Designing an antibody Fv against a bacterial thiol-disulfide isomerase

The site on this bacterial thiol-disulfide isomerase, or thioredoxin, mixes nonpolar side chains with charged and polar ones across helices and loops. A binder has to cover the nonpolar surface while replacing the water it strips from the polar groups nearby. All structures and binding changes described here are computed by a model, and none is measured.

Target sequence: MKKITLILVSFLFFACKAQEKTAFSKEVLAAPMVSLSGDDLTFQQLIDNQQGKITVIEVWASWCSDCIKGLPKLKKLQEKHPNANYVFISLDKNQTDWKKGINRFSIKGDHYYVEGGWKSIFAKNIDLDWIPRYIVIDETGKVLIYRAIEADDSRITNVLEN

Starting Fv: VH: QVQLVQSGAEVKKPGSSVKVSCKASGYTFSAHFIHWVRQAPGQGLEWMGEILPVLGKADYNQRFKGRVTITADESTSTAYMELSSLRSEDTAVYYCAREELPRGIPPGIWGQGTLVTVSS VL: DIVMTQTPLSLSVTPGQPASISCRSSQSLEKSEGTYDLHWYLQKPGQSPQLLIYEASNRFSGVPDRFSGSGSGTDFTLKISRVEAEDVGVYYCMQDLTTLATFGQGTKLEIK

This is the structural model for those sequences.
Amino acid sequence: MKKITLILVSFLFFACKAQEKTAFSKEVLAAPMVSLSGDDLTFQQLIDNQQGKITVIEVWASWCSDCIKGLPKLKKLQEKHPNANYVFISLDKNQTDWKKGINRFSIKGDHYYVEGGWKSIFAKNIDLDWIPRYIVIDETGKVLIYRAIEADDSRITNVLEN
Amino acid sequence: QVQLVQSGAEVKKPGSSVKVSCKASGYTFSAHFIHWVRQAPGQGLEWMGEILPVLGKADYNQRFKGRVTITADESTSTAYMELSSLRSEDTAVYYCAREELPRGIPPGIWGQGTLVTVSS
Amino acid sequence: DIVMTQTPLSLSVTPGQPASISCRSSQSLEKSEGTYDLHWYLQKPGQSPQLLIYEASNRFSGVPDRFSGSGSGTDFTLKISRVEAEDVGVYYCMQDLTTLATFGQGTKLEIK
């Protein structure tokens, strides 16, 4: 009786845990980043700077064809919800390609760079399987949407509409 | 197979305009930059500008001082370059070229070129 | 504008012999440690340019291994280990470190 109950509870716990995360790990929060101005910071500090607004995070790279094809949808999202924060974290191989991409694609928002691309501490610890990747956090830094791959995902628009 | 096919040769008078087309096939047109490069007779290559079709966003060599307009039509997978206020020194072969992916690789697929002759 | 200067402007080479073409930029083309936005094109007679080398040293798809690129900072070299008749044409270096791409003036290679 107790043994069967423990197995059922563990199974339900694992099933719930497999859906979506509501918080970043300590490894992710400590992940090093570089701002456009060249300042070093952690992802935790990046999040702290966003407090007071819902923040849409896009993980992207200037070489990413799907990221480029998704730009019209992203720009429409920004036009419809200008009061959210928009944060872009680049997996480009170097900062020159990163900055050139921001200019060539006219991407508005707050921009950050991670050294090491897919092998960076940040990318390795967010279960990254695709870019563009969208993560949405609330006004306090809590994860609302852990994984979306399109800017017009209905979960993103619903959260921004409250 | 990836191809860029340009419009035919043109003869123009000074002060007129020319619009060269570049029809793309064999790839996703919207996501690749298209560059325009010209070559005057017996001369080297000169970059004129670029466009990202999915955004319709163009960037230009300021040497042309607003005489060049680059556009793209996603529905026909065709890029265009229009050069206005033509001068005799604009006589050249005009090329379109597709930027490669991943980034860091410059244009690798080129159109056949379009000769534009400007003479009175 | 980043000015690209090629030397020589013309060379004649006996088939089977090596050839070397230099390209100098007016400023560094380094975009990250060891990576440079310097590229090489060949324009064969009556043809469109074809990409040979990108980022100073990487051969583009389908380019024979007798072509190699090297260099750093402002000084770059294209080498052909054994020139063949099909290598005739004008060679251009090009930079795209910024949005404004610029080409060298070209080096004409002929067979003796």

Residues are numbered sequentially along each chain, without an antibody numbering scheme. In the starting model, heavy-chain Glu50 and Glu99 form salt bridges with target Arg104, and heavy-chain Phe33 rests against target Arg104 and Phe105. Heavy-chain Leu52, Val54 and Leu55 cover a patch that includes target Ile68, Leu71, Pro72 and Phe105, while the light chain meets target Asn94, Thr96, Asp97 and Lys100. Each design is made from, and compared with, the best sequence so far, called the parent sequence.

Design 1. Once light-chain p.Leu97Tyr is in the sequence, affinity is predicted to be about unchanged. This CDR-L3 leucine only grazes target Thr96 and Lys100. The larger tyrosine settles against Thr96, but the backbone hydrogen bond from light-chain Lys31 to that threonine disappears, so gain and loss may cancel. The mutation is not kept.

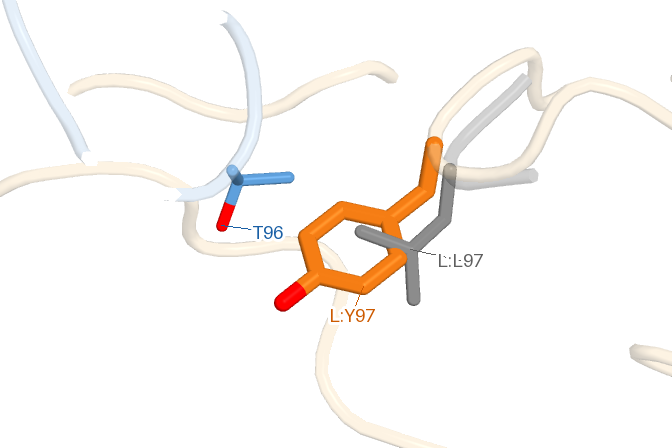
Light-chain p.Leu97Tyr beside target Thr96, with the old side chain in gray, the new one in orange and the target in blue. The close-ups each come from a single predicted structure, whose polar contacts are dashed; some don't hold up in repeat predictions, and the text doesn't count them.

Design 2. The complex formed by the target and the binder bearing light-chain p.Ser32Asp is expected to be about as tight as with the parent sequence. Serine and aspartate at this CDR-L1 position both lie against target Asn94. The added charge finds no salt bridge, which may be why it adds nothing, and serine stays.

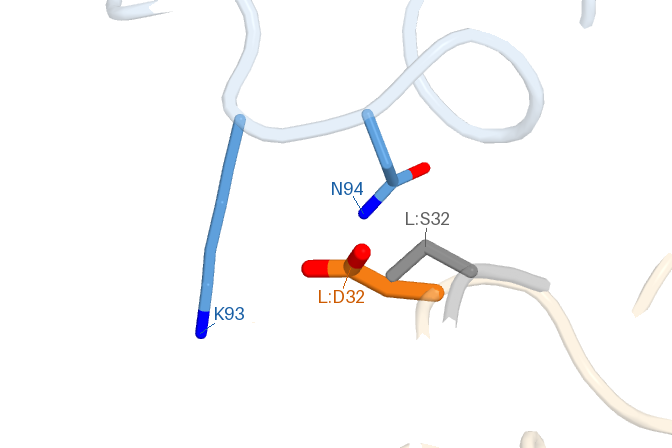
Light-chain p.Ser32Asp with target Lys93 and Asn94.

Design 3. For heavy-chain p.Ala31Ile, predicted binding improves relative to the parent sequence. Alanine in CDR-H1 reaches only target Lys69, whereas isoleucine also meets Ser65 and Ile68. The larger branched side chain probably buries more of this helical surface without adding a polar group that needs a partner. Ile31 enters the parent sequence.

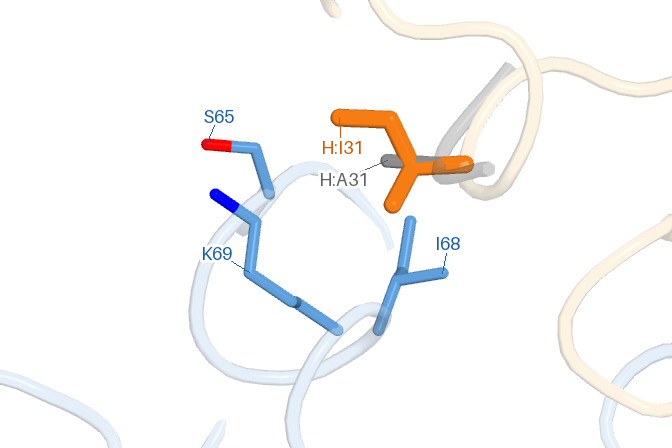
Heavy-chain p.Ala31Ile with target Ser65, Ile68 and Lys69.

Design 4. Introduced into the binder, heavy-chain p.Phe33Met + light-chain p.Lys31Gln + light-chain p.Asp96Trp gives a computed affinity that is compromised. Methionine in CDR-H1 keeps the ring's contacts with target Arg104 and Phe105. Glutamine in CDR-L1 still holds target Thr96 but gives up the salt bridge to Asp97. Tryptophan in CDR-L3 retains the backbone hydrogen bond to target Lys100 and adds packing against Lys100 and Arg104. Elsewhere, light-chain Asp37 gains a salt bridge to target Lys100, and light-chain Thr99 loses its hydrogen bond to target Asn103. Losing the Asp97 pairing or the aromatic ring may outweigh the gains, but no mutation is isolated. None is kept.

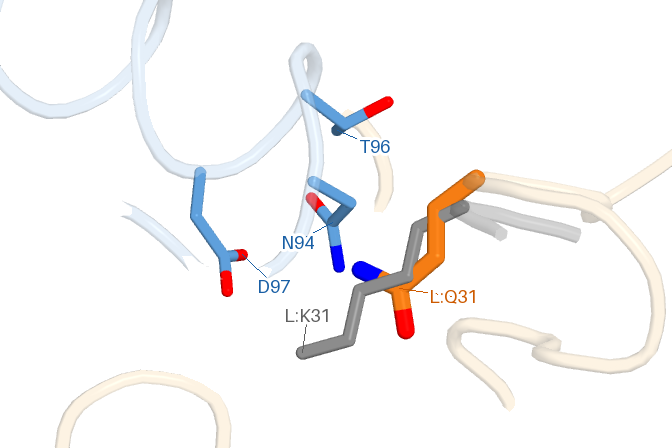
Light-chain p.Lys31Gln with target Asn94, Thr96 and Asp97.

Design 5. The heavy-chain variant p.Ile31His + p.Glu50Asp + p.Glu99Asp is predicted to be strongly affinity-lowering. The model finds no reliable placement for it, so its contacts are unknown. In the parent sequence, Ile31 covers target Ser65, Ile68 and Lys69, and both glutamates pair with target Arg104. Shortening both acids could leave that arginine poorly held, and histidine is more polar than isoleucine, but these effects cannot be separated. The parent sequence stands.

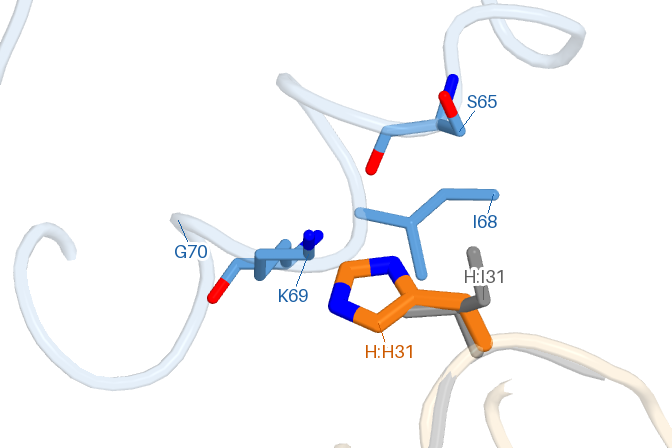
Heavy-chain p.Ile31His, overlaid on the parent pose, with target Ser65, Ile68, Lys69 and Gly70.

Design 6. Once heavy-chain p.Ile31His + p.His35Asp is in the sequence, affinity is expected to be far lower. Again no dependable structure emerges. Besides replacing the isoleucine, this design puts an acid where His35 only brushes target Arg104, possibly burying a charge at a cost. Sharing His31 with design 5 makes that residue a suspect, though it is never tested alone. Both mutations are dropped.

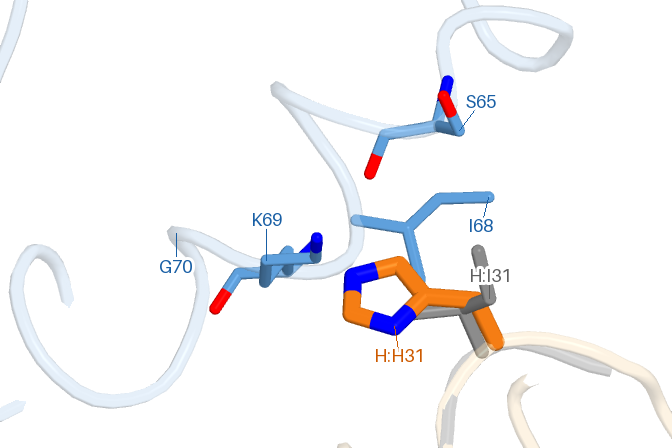
Heavy-chain p.Ile31His in this variant, superimposed on the parent pose near target Ser65, Ile68, Lys69 and Gly70.

Design 7. The complex with the binder bearing heavy-chain p.Glu99Asp is predicted to be looser than with the parent sequence. The CDR-H3 salt bridge to target Arg104 survives, and heavy-chain Pro102 even gains contact with target Trp63, so the contacts alone do not explain the loss. Aspartate is one methylene shorter and may reach the arginine only with poorer geometry. Glu99 is retained.

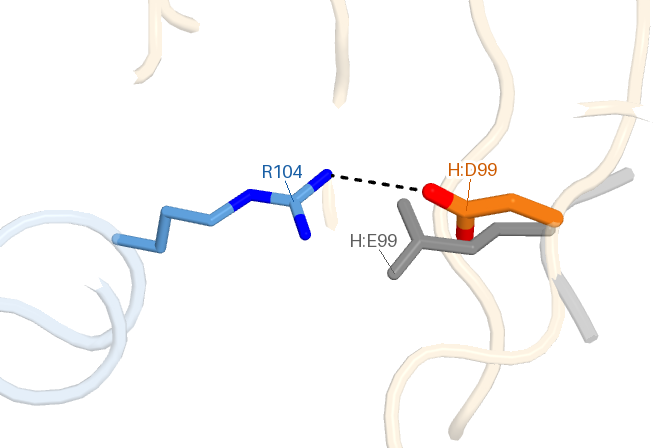
Heavy-chain p.Glu99Asp with target Arg104.

Design 8. For heavy-chain p.Leu101Met + light-chain p.Thr98Val, modelled binding persists essentially unchanged. In CDR-H3, leucine skims target Ser65 and Ile68, and methionine is just as marginal against Trp63 and Ile68. In CDR-L3, threonine and the similarly shaped valine both scarcely reach target Lys100. The hydrogen bond from light-chain Thr99 to target Asn103 is lost at no evident net cost. Neither mutation is carried forward.

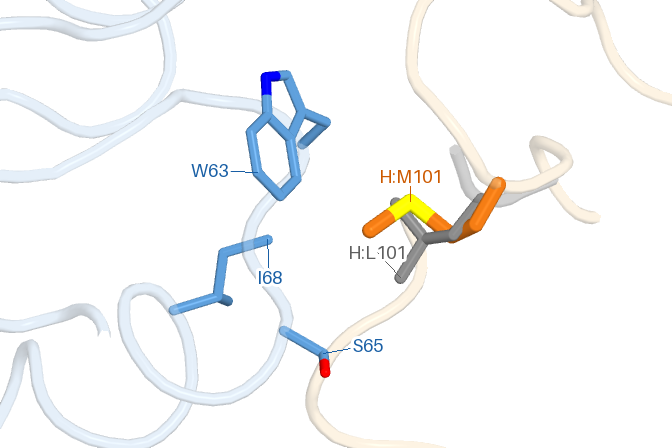
Heavy-chain p.Leu101Met with target Trp63, Ser65 and Ile68.

Design 9. Introduced into the binder, heavy-chain p.Val54Leu gives a predicted affinity that is roughly conserved. Valine in CDR-H2 touches target Pro72, and leucine extends to Ile68 and Lys69 as well. Light-chain Leu97 also gains contact with target Thr96. However, heavy-chain Ile31 and Leu52 lose target Ile68, and heavy-chain Lys57 loses target Arg104. Packing seems to be redistributed more than increased, and the parent sequence keeps valine.

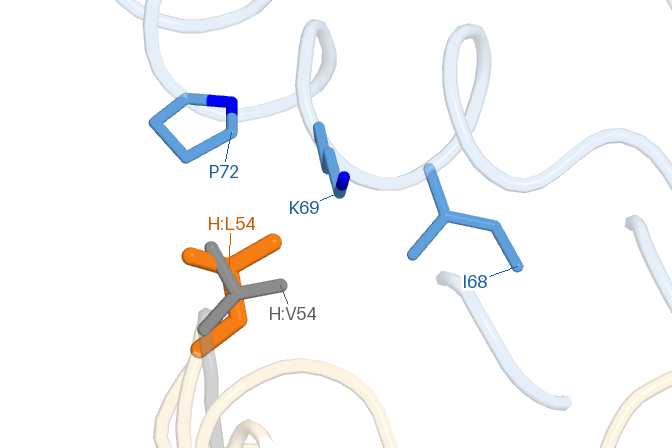
Heavy-chain p.Val54Leu with target Ile68, Lys69 and Pro72.

Design 10. Variant heavy-chain p.Leu52Arg is modelled as strongly affinity-lowering. This CDR-H2 leucine sits against target Ile68 and Phe105, and the arginine variant cannot be placed with confidence. A long cationic side chain is probably a poor match for a nonpolar patch bordered by basic target residues. Leucine stays.

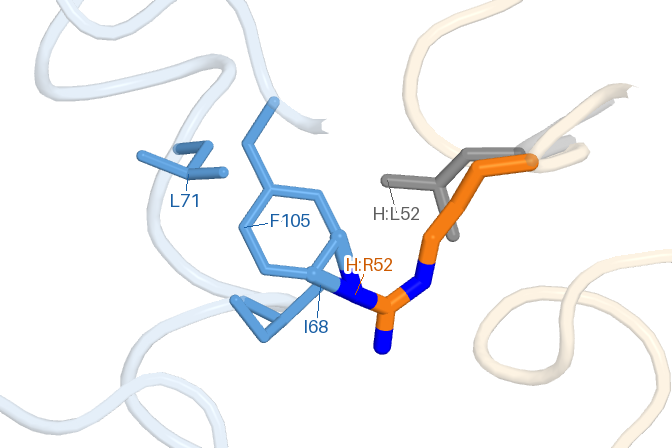
Heavy-chain p.Leu52Arg with target Ile68, Leu71 and Phe105.

Design 11. Once heavy-chain p.His35Asp + heavy-chain p.Glu99Lys + light-chain p.Asp96Gly is in the sequence, computed affinity is far lower. The resulting structure is too uncertain to interpret. Lysine puts a positive charge where glutamate pairs with target Arg104, so repulsion is plausible. Glycine could also loosen the backbone that hydrogen-bonds to target Lys100, and Asp35 recurs from design 6. The blame cannot be apportioned, and all are discarded.

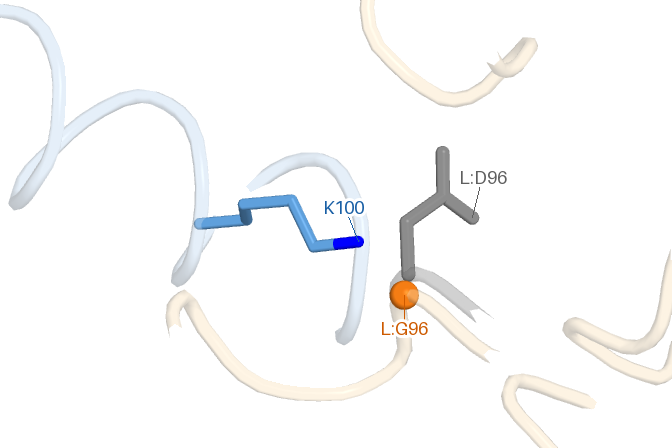
Light-chain p.Asp96Gly with target Lys100.

Design 12. The complex with the binder bearing heavy-chain p.Pro102Glu + p.Gly104Gln is predicted to be tighter than with the parent sequence. In the parent CDR-H3, proline hardly reaches target Trp63 and glycine has no steady contact. Glutamate now lies against target Ser65 and hydrogen-bonds to it, while glutamine hydrogen-bonds to target Ser62 and rests on Trp63. Heavy-chain Leu101 gains packing with target Ile68 and Phe105, although heavy-chain Ile31 loses Ile68. Long polar side chains appear to suit the serine hydroxyls, and replacing proline and glycine may also reshape the loop. The credit belongs to the pair, and both enter the parent sequence.

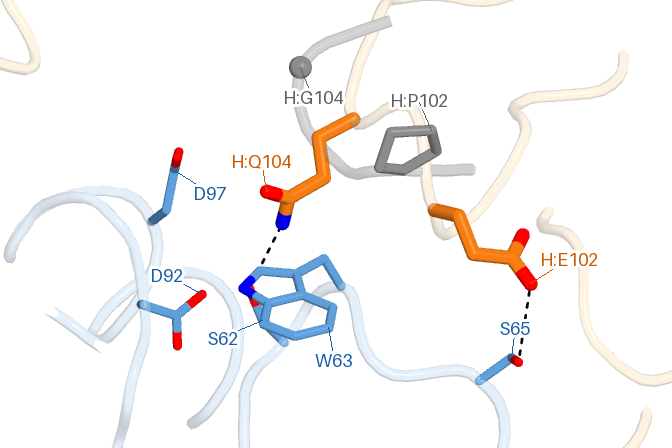
Heavy-chain p.Pro102Glu + p.Gly104Gln with target Ser62, Trp63, Ser65, Asp92 and Asp97.

Design 13. For heavy-chain p.Thr28Asp + heavy-chain p.Val54Ile + light-chain p.Glu33Asp, predicted binding improves. Neither the CDR-H1 threonine nor the CDR-L1 glutamate has a steady contact beforehand. Now heavy-chain Asp28 forms a salt bridge with target Lys69, and light-chain Asp33 touches and hydrogen-bonds to target Asn94. Isoleucine firms up valine's faint contacts with target Lys69 and Pro72. Nearby, light-chain Ser32 leaves target Asn94 for hydrogen bonds with Gln95 and Thr96, while light-chain Lys31 loses its bond to Thr96 and approaches the like charge of target Lys93. Better polar pairing and closer packing may both contribute, and the mutations are carried forward together.

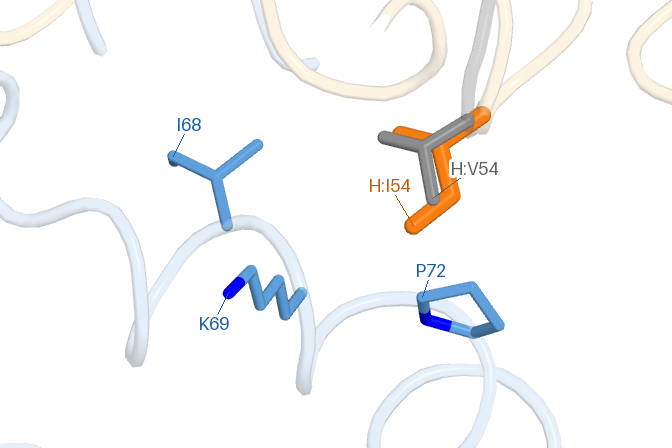
Heavy-chain p.Val54Ile with target Ile68, Lys69 and Pro72.

Design 14. Introduced into the binder, heavy-chain p.His32Asn + p.Leu101Gly + p.Gly108Asp gives a modelled affinity that is about conserved. Positions 32 and 108 make no steady target contact before or after. Glycine gives up leucine's packing against target Ser65, Ile68 and Phe105 and only grazes Ser62 and Trp63. Heavy-chain Ile31 regains target Ile68, while heavy-chain Asp28 loses its salt bridge to target Lys69. The contacts do not explain why these losses cost so little. The mutations are not kept.

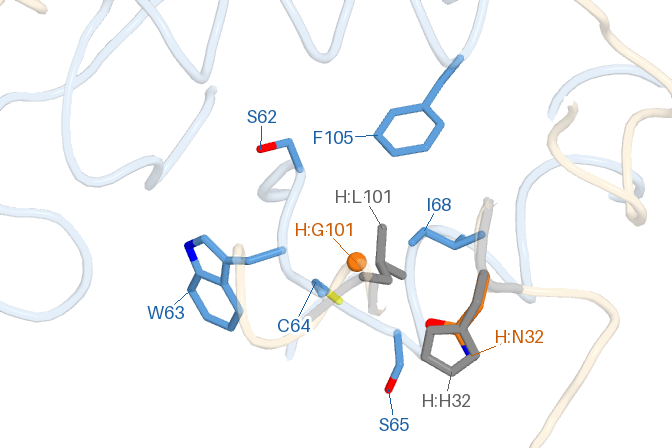
Heavy-chain p.His32Asn + p.Leu101Gly with target Ser62, Trp63, Cys64, Ser65, Ile68 and Phe105.

The best sequence overall is design 13, predicted to bind far better than the starting Fv, with a confidently modelled interface. It carries heavy-chain p.Thr28Asp + p.Ala31Ile + p.Val54Ile + p.Pro102Glu + p.Gly104Gln and light-chain p.Glu33Asp.

Final Fv: VH: QVQLVQSGAEVKKPGSSVKVSCKASGYDFSIHFIHWVRQAPGQGLEWMGEILPILGKADYNQRFKGRVTITADESTSTAYMELSSLRSEDTAVYYCAREELERQIPPGIWGQGTLVTVSS VL: DIVMTQTPLSLSVTPGQPASISCRSSQSLEKSDGTYDLHWYLQKPGQSPQLLIYEASNRFSGVPDRFSGSGSGTDFTLKISRVEAEDVGVYYCMQDLTTLATFGQGTKLEIK

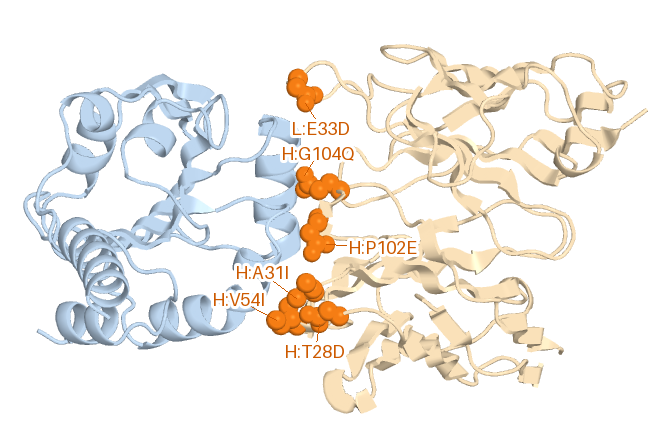
The whole final complex, with the target in pale blue, the binder in pale orange and side chains that differ from the start as orange spheres.

The predictions favor a binder that holds target Arg104 between heavy-chain Glu50 and Glu99, with heavy-chain Phe33 alongside and the full length of glutamate at position 99. Over the target surface around Ile68, Pro72 and Phe105, they favor aliphatic side chains at heavy-chain positions 31, 52, 54 and 55, with the clearest evidence for Ile31 and Leu52. Around this core they favor polar partners, though only in combination: heavy-chain Glu102 and Gln104 for target Ser65 and Ser62, heavy-chain Asp28 for target Lys69, and light-chain Asp33 for target Asn94.

They disfavor arginine at heavy-chain position 52 and a shorter acid at 99. Lysine at heavy-chain position 99, histidine at 31, aspartate at 35 or 50, and the mutations of design 4 also warrant caution, although each appears only alongside other changes. Extra bulk brings no predicted benefit here when its new contacts come at the expense of existing ones.